# Editing a nanobody against holo-[acyl-carrier-protein] synthase

Our target is holo-[acyl-carrier-protein] synthase: MIIGVGCDIVKISRISDLLKEYGMSFKKKIFTEDEINLGERLDELLQASYYAKRFAAKEAFSKALGTGIGNGLGFLDIEVINNELGAPKINCQKLGNKLAHLSLSDEREFAIAYVIVEKNGYR

Our starting nanobody, numbered sequentially along its chain: QLQLVESGGGLVQAGGSLRLSCTASGSIFRMGWFRQGPGKEREFVAYILWILGRTYYADSVKGRFTISRDNAKNTLYLQMNSLKSEDTAVYYCAAEDWYSNGGFSVWGKGTRVTVSS

This is the structural model for those sequences.
Amino acid sequence: MIIGVGCDIVKISRISDLLKEYGMSFKKKIFTEDEINLGERLDELLQASYYAKRFAAKEAFSKALGTGIGNGLGFLDIEVINNELGAPKINCQKLGNKLAHLSLSDEREFAIAYVIVEKNGYR
Amino acid sequence: QLQLVESGGGLVQAGGSLRLSCTASGSIFRMGWFRQGPGKEREFVAYILWILGRTYYADSVKGRFTISRDNAKNTLYLQMNSLKSEDTAVYYCAAEDWYSNGGFSVWGKGTRVTVSS
Repeated sequence: MIIGVGCDIVKISRISDLLKEYGMSFKKKIFTEDEINLGERLDELLQASYYAKRFAAKEAFSKALGTGIGNGLGFLDIEVINNELGAPKINCQKLGNKLAHLSLSDEREFAIAYVIVEKNGYR
Repeated sequence: QLQLVESGGGLVQAGGSLRLSCTASGSIFRMGWFRQGPGKEREFVAYILWILGRTYYADSVKGRFTISRDNAKNTLYLQMNSLKSEDTAVYYCAAEDWYSNGGFSVWGKGTRVTVSS
């Protein structure tokens, strides 16, 4: 059973500007240590879209979960990970036994994330 | 270094509106509002990421309260509509700067909002 759906769009240049001005201070406020480690391995040209997609994913997830950021759910509680095939997934303890499905896309100016949260029917 | 000054509290009838303001003197990552009602713990109301403009609300105030900011004046606002008696509280402006760790570290003195029935 689908509990919620969320989407978010973010202008990549706004993330690029924050990365240029605040660097690691910005990254540490929004992204987990593991997300930063992966992002830092990317070419500089790709880092803005990488971080923009993760920011959008966390926003979309909080909308789909229905609690929103700030009601005991912070940016650092939500982590985007990839499986062996490179597909993105949400890692968040506050999901409990729920399932979250994540899709990410970007086009030159924008990053978009789409999240569906559903009840685990078997559990 | 970062300093916060709130204003706008007062007495209002249920169903009425108030607008709170908070002026900051410093570099802001995010600013928000918290409140503490009589005999209760302080609770989150709303915050805004200063540069990105993304807003976040507690469930109890969604649709009734609107947070906003004026970058030029370094001022945070909270528009409170459809006020209820349970909104009675001391409202605190709070901020996190770019260089500190671990959440909202700077707090205003608070402004009292009383909603009469």

Every structure and binding effect here is computed by a predictive model, not measured.

## Trial 1: F29→D/R54→K

Here we examine F29→D/R54→K. The nanobody's F29 rests against target K29 and I30. Its R54 forms salt bridges with target D8 and E59, hydrogen-bonds to the backbone of I9 and touches F55.

Predicted binding is greatly diminished, and the model finds no reliable placement. We cannot tell whether losing the ring, the arginine or both is responsible. The starting design remains our baseline.

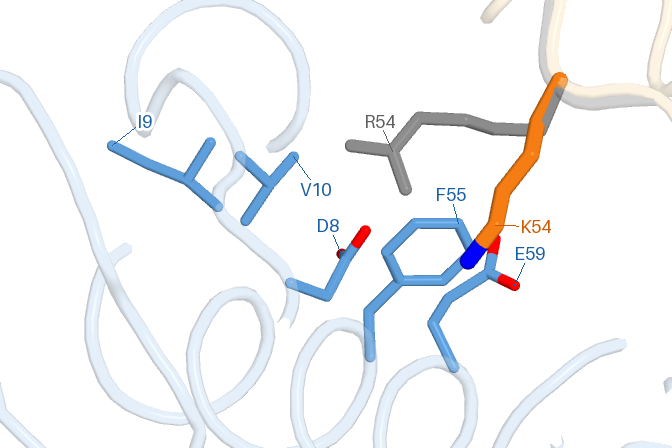
R54→K is overlaid on the baseline pose near target D8, I9, F55 and E59, with the old side chain gray, the new one orange and target residues blue. Here and below, any dashes link polar atoms that lie close in one sampled model; the description keeps to bonds found in a majority of the models.

## Trial 2: F104→L

The nanobody's F104 has no consistent contact with the target. For the F104→L variant, the interface is predicted to bind far worse.

No dependable pose emerges, and the contacts don't explain why. Perhaps the ring supports the nanobody's own loop.

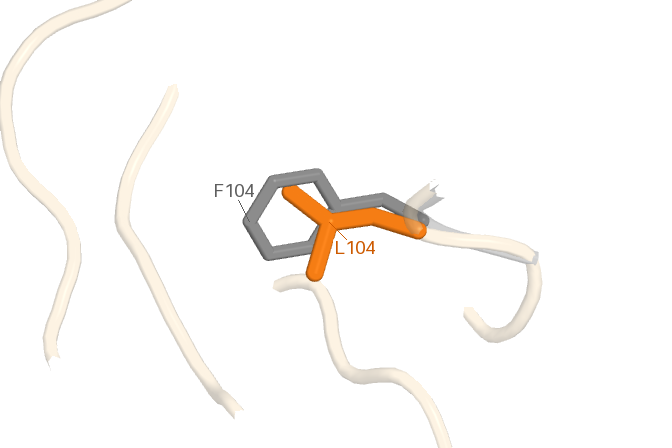
F104→L is overlaid on the baseline pose, with no target residue near enough to draw.

## Trial 3: F29→D

Now take F29→D alone, replacing the ring that lies against target K29 and I30. The prediction is a large impairment.

The placement becomes uncertain. Aspartate might seem a natural partner for lysine, but this spot probably prefers a nonpolar surface against the lysine's carbon chain and the isoleucine. Since this edit is damaging by itself, the first trial cannot tell us about lysine at position 54.

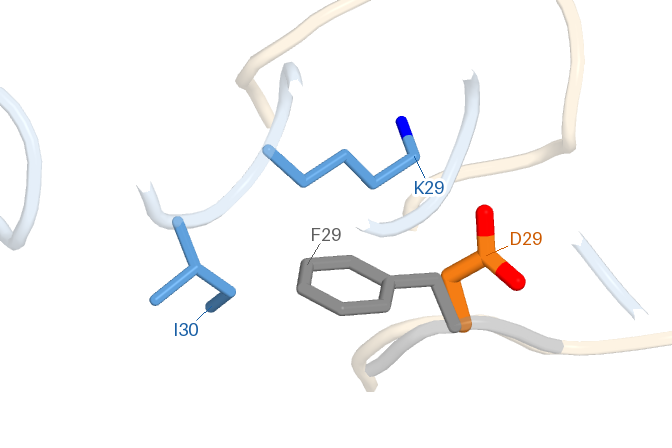
F29→D is overlaid on the baseline pose beside target K29 and I30.

## Trial 4: F29→T/Y99→F

Here we examine F29→T/Y99→F. Threonine replaces the ring against target K29 and I30, while nanobody Y99, which grazes target Y22 and S25, loses its hydroxyl. Modelled binding is sharply diminished.

There is no trustworthy pose to inspect. Lost packing at position 29 is a plausible cause, though the edits aren't separated.

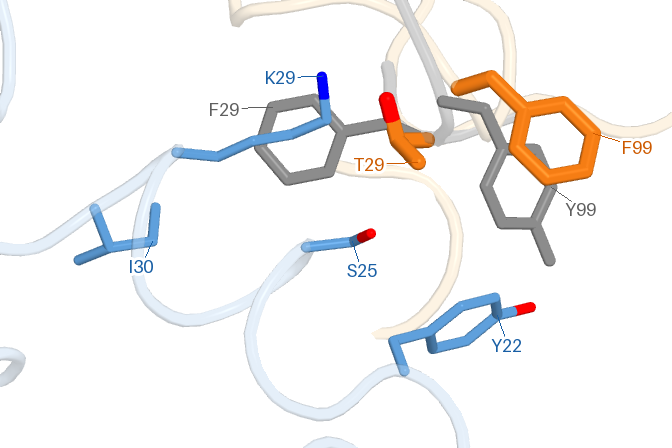
F29→T/Y99→F is overlaid on the baseline pose near target Y22, S25, K29 and I30.

## Trial 5: S27→L

The nanobody's S27 only brushes target Y22. For the S27→L variant, we get much weaker predicted binding.

The model cannot settle on a placement, which so faint a contact hardly explains. Leucine may crowd or reshape the loop.

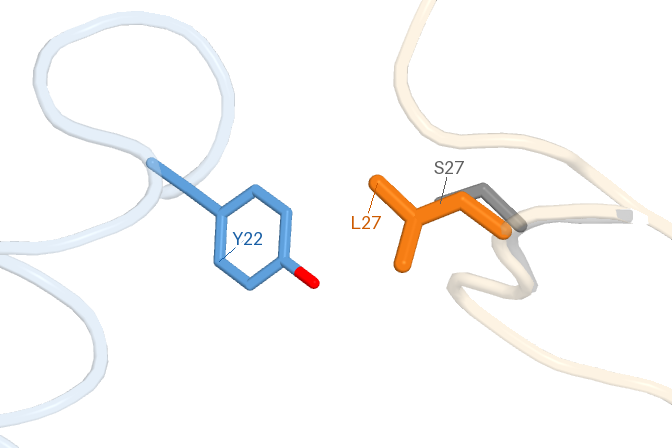
S27→L is overlaid on the baseline pose beside target Y22.

## Trial 6: L52→W/Y56→V

Nanobody L52 nestles among target R14, L18 and F55, with a backbone hydrogen bond to R14. Nanobody Y56 hydrogen-bonds to target E59 and lies against it, I69 and F75. L52→W/Y56→V on the target: a severe predicted impairment.

The pose is unresolved. Tryptophan could be too bulky, valine too short, or both.

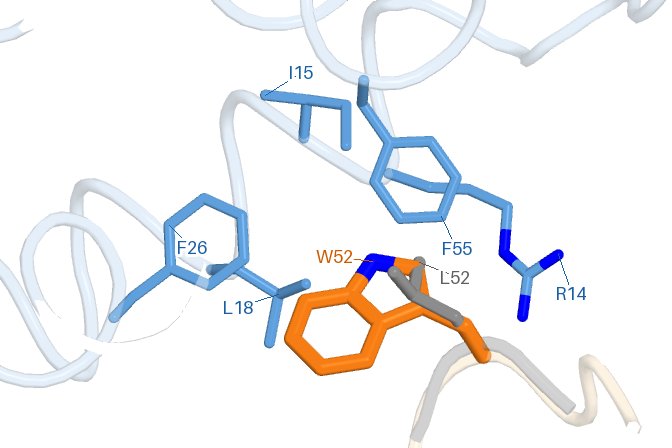
L52→W is overlaid on the baseline pose among target R14, L18, F26 and F55.

## Trial 7: L49→M/N101→P

Here we examine L49→M/N101→P. Nanobody L49 sits against target F55 and F75, while its N101 has no regular partner on the target. Predicted binding is enhanced, and both edits enter the baseline.

M49 keeps both phenylalanine contacts and P101 just reaches target K29, though nanobody F29 slips off target I30. Flexible methionine may fit the rings better, or proline may steady the loop. We can't credit either alone.

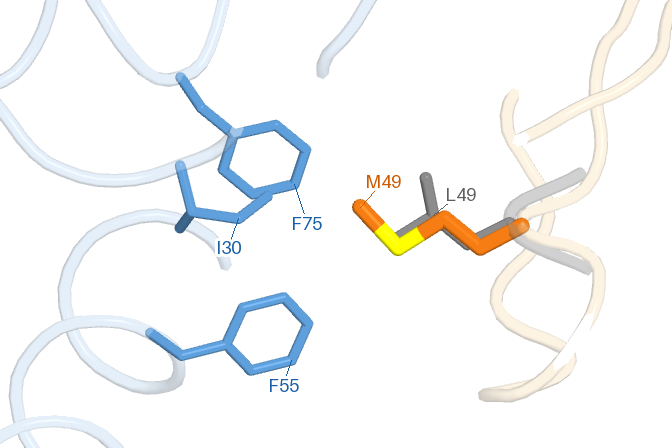
L49→M is shown with target I30, F55 and F75.

## Trial 8: F29→Q

In this baseline, nanobody F29 leans on target K29. The F29→Q variant is predicted to bind far worse.

No convincing pose appears. Glutamine is neutral and longer than aspartate, which suggests that the trouble at this position goes beyond charge to the missing hydrophobic ring.

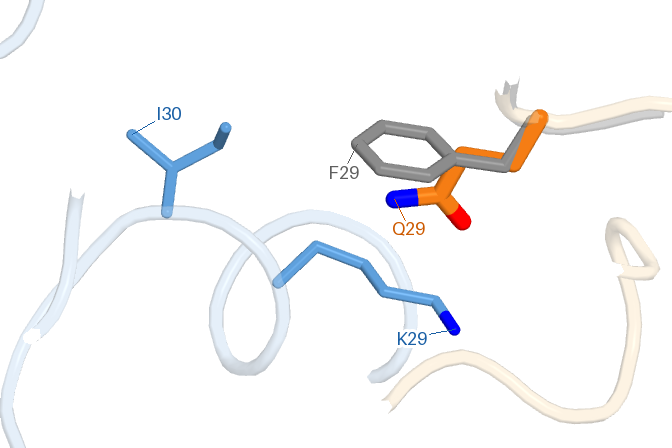
F29→Q is overlaid on the baseline pose beside target K29 and I30.

## Trial 9: I51→F/Y99→I

Nanobody I51 contacts target L18 and Y22 and makes a backbone hydrogen bond to R14. Nanobody Y99 skims target Y22 and S25. I51→F/Y99→I on the target: a probable impairment, says the model.

F51 keeps only target L18, and I99 has no steady partner. Nanobody Y56 also loses target F75, and nanobody W98 loses target L18. The larger ring may be nudging the interface apart, although position 99 could contribute.

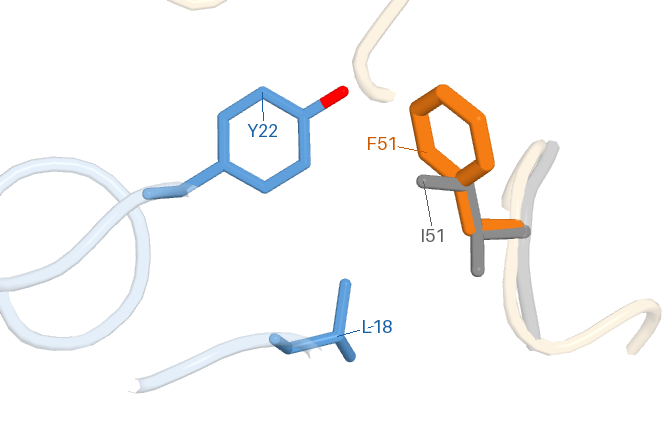
I51→F is shown with target L18 and Y22.

## Trial 10: Y56→A/Y99→S

Here we examine Y56→A/Y99→S, which trims two tyrosines. The first engages target E59, I69 and F75, and the second lightly meets target Y22 and S25. Computed binding is greatly diminished.

A56 merely grazes target I69 and S99 makes no lasting contact, although nanobody F29 regains target I30. Position 56 loses much more, making it the likelier cause.

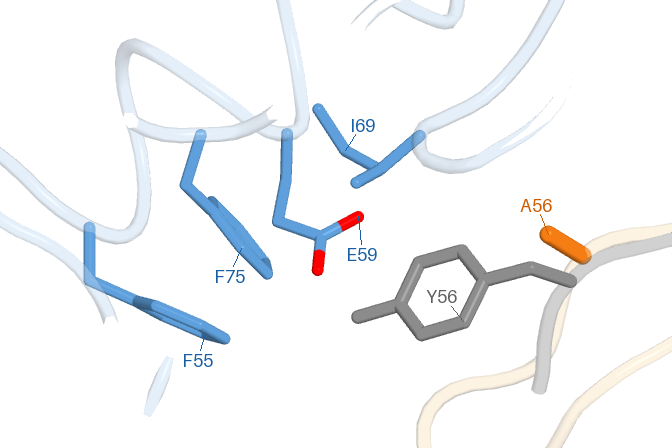
Y56→A is shown with target F55, E59, I69 and F75.

## Trial 11: R54→V

Recall that nanobody R54 bridges target D8 and E59, while also reaching F55 and the backbone of I9. For the R54→V variant, the interface is expected to bind far worse.

The model offers no reliable pose. Valine is short and uncharged, so it presumably leaves those acidic side chains without their partner.

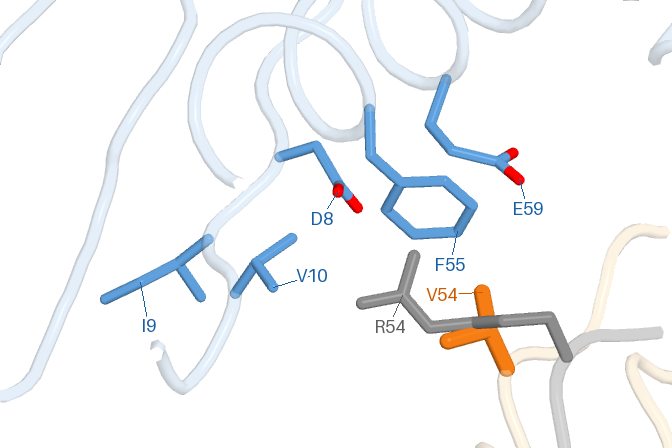
R54→V is shown with target D8, I9, V10, F55 and E59.

## Trial 12: D97→T

Nanobody D97 makes a backbone hydrogen bond to target K29. D97→T on the target: a predicted improvement, which we carry into the baseline.

T97 keeps that bond, and nanobody F29 regains target I30. A backbone bond needs no acidic side chain, and branched threonine may favor a useful loop shape. The unchanged contact at position 97 does not itself explain the gain.

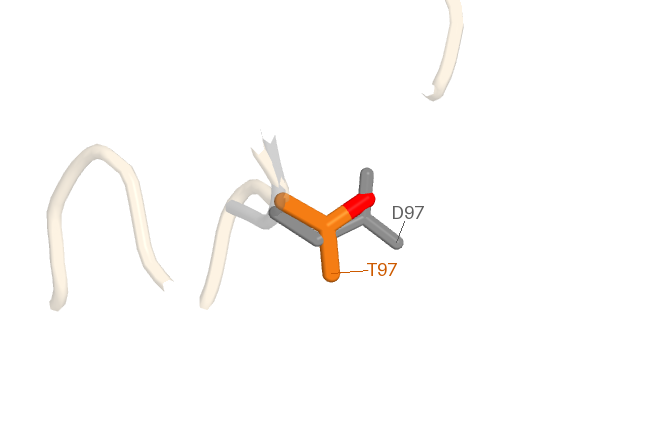
D97→T is shown with no target residue near enough to draw.

## Trial 13: S27→W/Y56→N

Here we examine S27→W/Y56→N. It enlarges the serine that brushes target Y22 and shortens the tyrosine that meets target E59, I69 and F75. Predicted binding falls steeply.

No credible placement remains. Crowding at position 27 or lost reach at position 56 could each account for that.

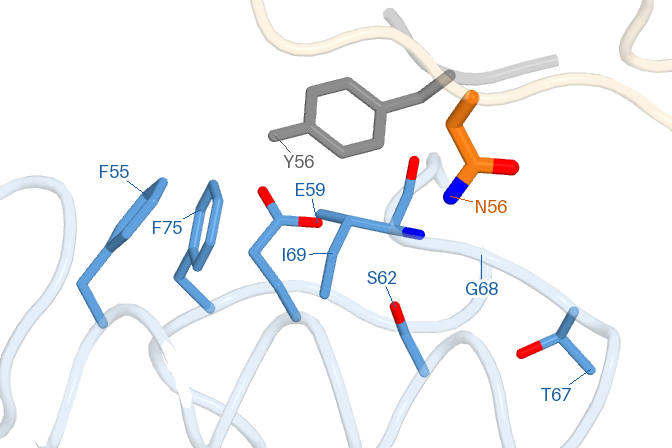
Y56→N is shown with target residues including F55, E59, I69 and F75.

## Trial 14: R54→M

R54→M puts a long, neutral side chain where arginine pairs with target D8 and E59 and contacts I9 and F55. This variant is predicted to bind far worse.

As with valine, the pose is uncertain. Length alone apparently cannot replace arginine's charge and hydrogen bonds.

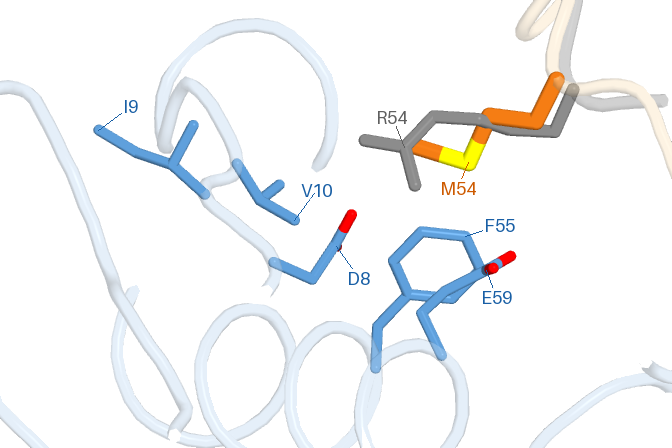
R54→M is shown with target D8, I9, V10, F55 and E59.

## Trial 15: E96→W/S100→Q

Nanobody E96 lies against target K29 and forms a salt bridge with it, while nanobody S100 makes a backbone hydrogen bond to the same lysine. E96→W/S100→Q on the target: a large computed impairment.

We have no dependable new contacts to read. Trading a complementary charge for a bulky ring is a likely cause, but the glutamine's share is unknown.

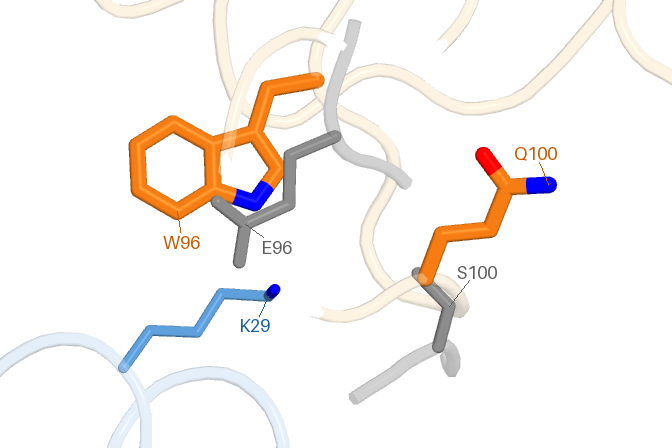
E96→W/S100→Q is shown with target K29.

## Trial 16: Y47→M/W98→L

Here we examine Y47→M/W98→L. Nanobody Y47 rests on target I69, and nanobody W98 spans target L18, Y22, F26 and K29. Modelled binding is strongly diminished.

M47 still meets target I69, but L98 reaches only target Y22 and S25. Nanobody Y56 loses target F75, and nanobody Y57 and D59 lose their backbone hydrogen bonds to target N71. Leucine may be too small for this helical patch, though either edit could shift the pose.

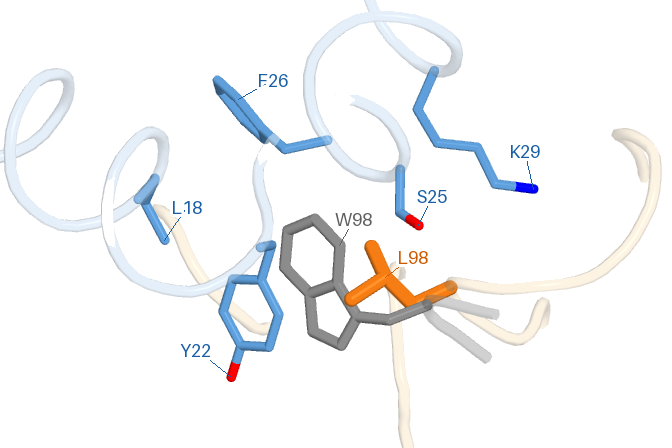
W98→L is shown with target L18, Y22, S25, F26 and K29.

## Trial 17: Y56→N

Now Y56→N comes alone, removing the tyrosine that hydrogen-bonds to target E59 and covers I69 and F75. The interface is predicted to bind far worse.

N56 instead touches target G68 and hydrogen-bonds to the backbone of I69, a bond that nanobody Y47 also gains. Nanobody F44 moves from target G70 to N71. Meanwhile, nanobody I51 loses target Y22, and nanobody R54 loses its salt bridge to target E59. The new loop contacts apparently cannot make up for a tyrosine that may also hold its neighbors in place.

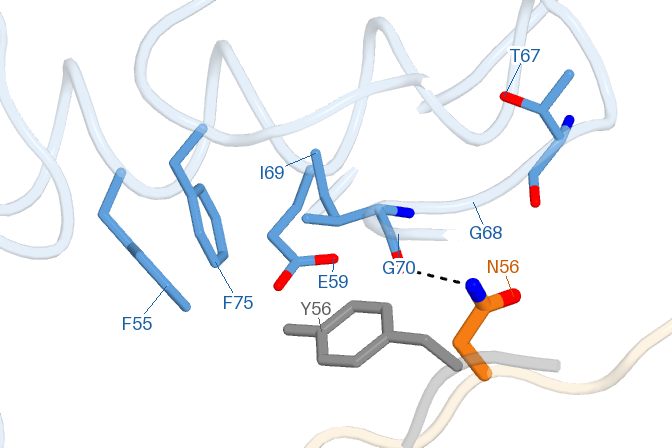
Y56→N is shown with target residues including E59, G68, I69 and F75.

## L49→M/D97→T/N101→P

The best design overall carries L49→M/D97→T/N101→P. It is predicted to bind far better than the start, with moderate confidence in the modelled interface.

Here is its sequence: QLQLVESGGGLVQAGGSLRLSCTASGSIFRMGWFRQGPGKEREFVAYIMWILGRTYYADSVKGRFTISRDNAKNTLYLQMNSLKSEDTAVYYCAAETWYSPGGFSVWGKGTRVTVSS

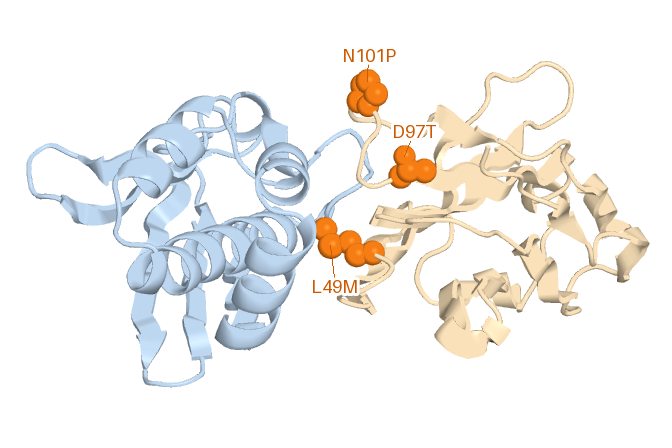
The final complex is shown with the target pale blue, the nanobody pale orange and the side chains changed from the start as orange spheres.

So what does this target want? The predictions favor arginine at nanobody position 54, facing target D8 and E59, and tyrosine at 56, linking target E59 to nonpolar I69 and F75. Around target K29, they favor the nanobody's aromatic F29, acidic E96 and broad W98, with backbone hydrogen bonds from T97 and S100. Aliphatic M49, I51 and L52 cover the hydrophobic surface around target L18, F55 and F75. The evidence for positions 49, 51, 52, 96, 98 and 100, and for proline at 101, comes only from paired edits.

The predictions argue against polar replacements at nanobody position 29, neutral ones at 54 and small ones at 56. They also discourage bulk at 27 and leucine at 104, so a residue with little or no target contact is not necessarily free to change.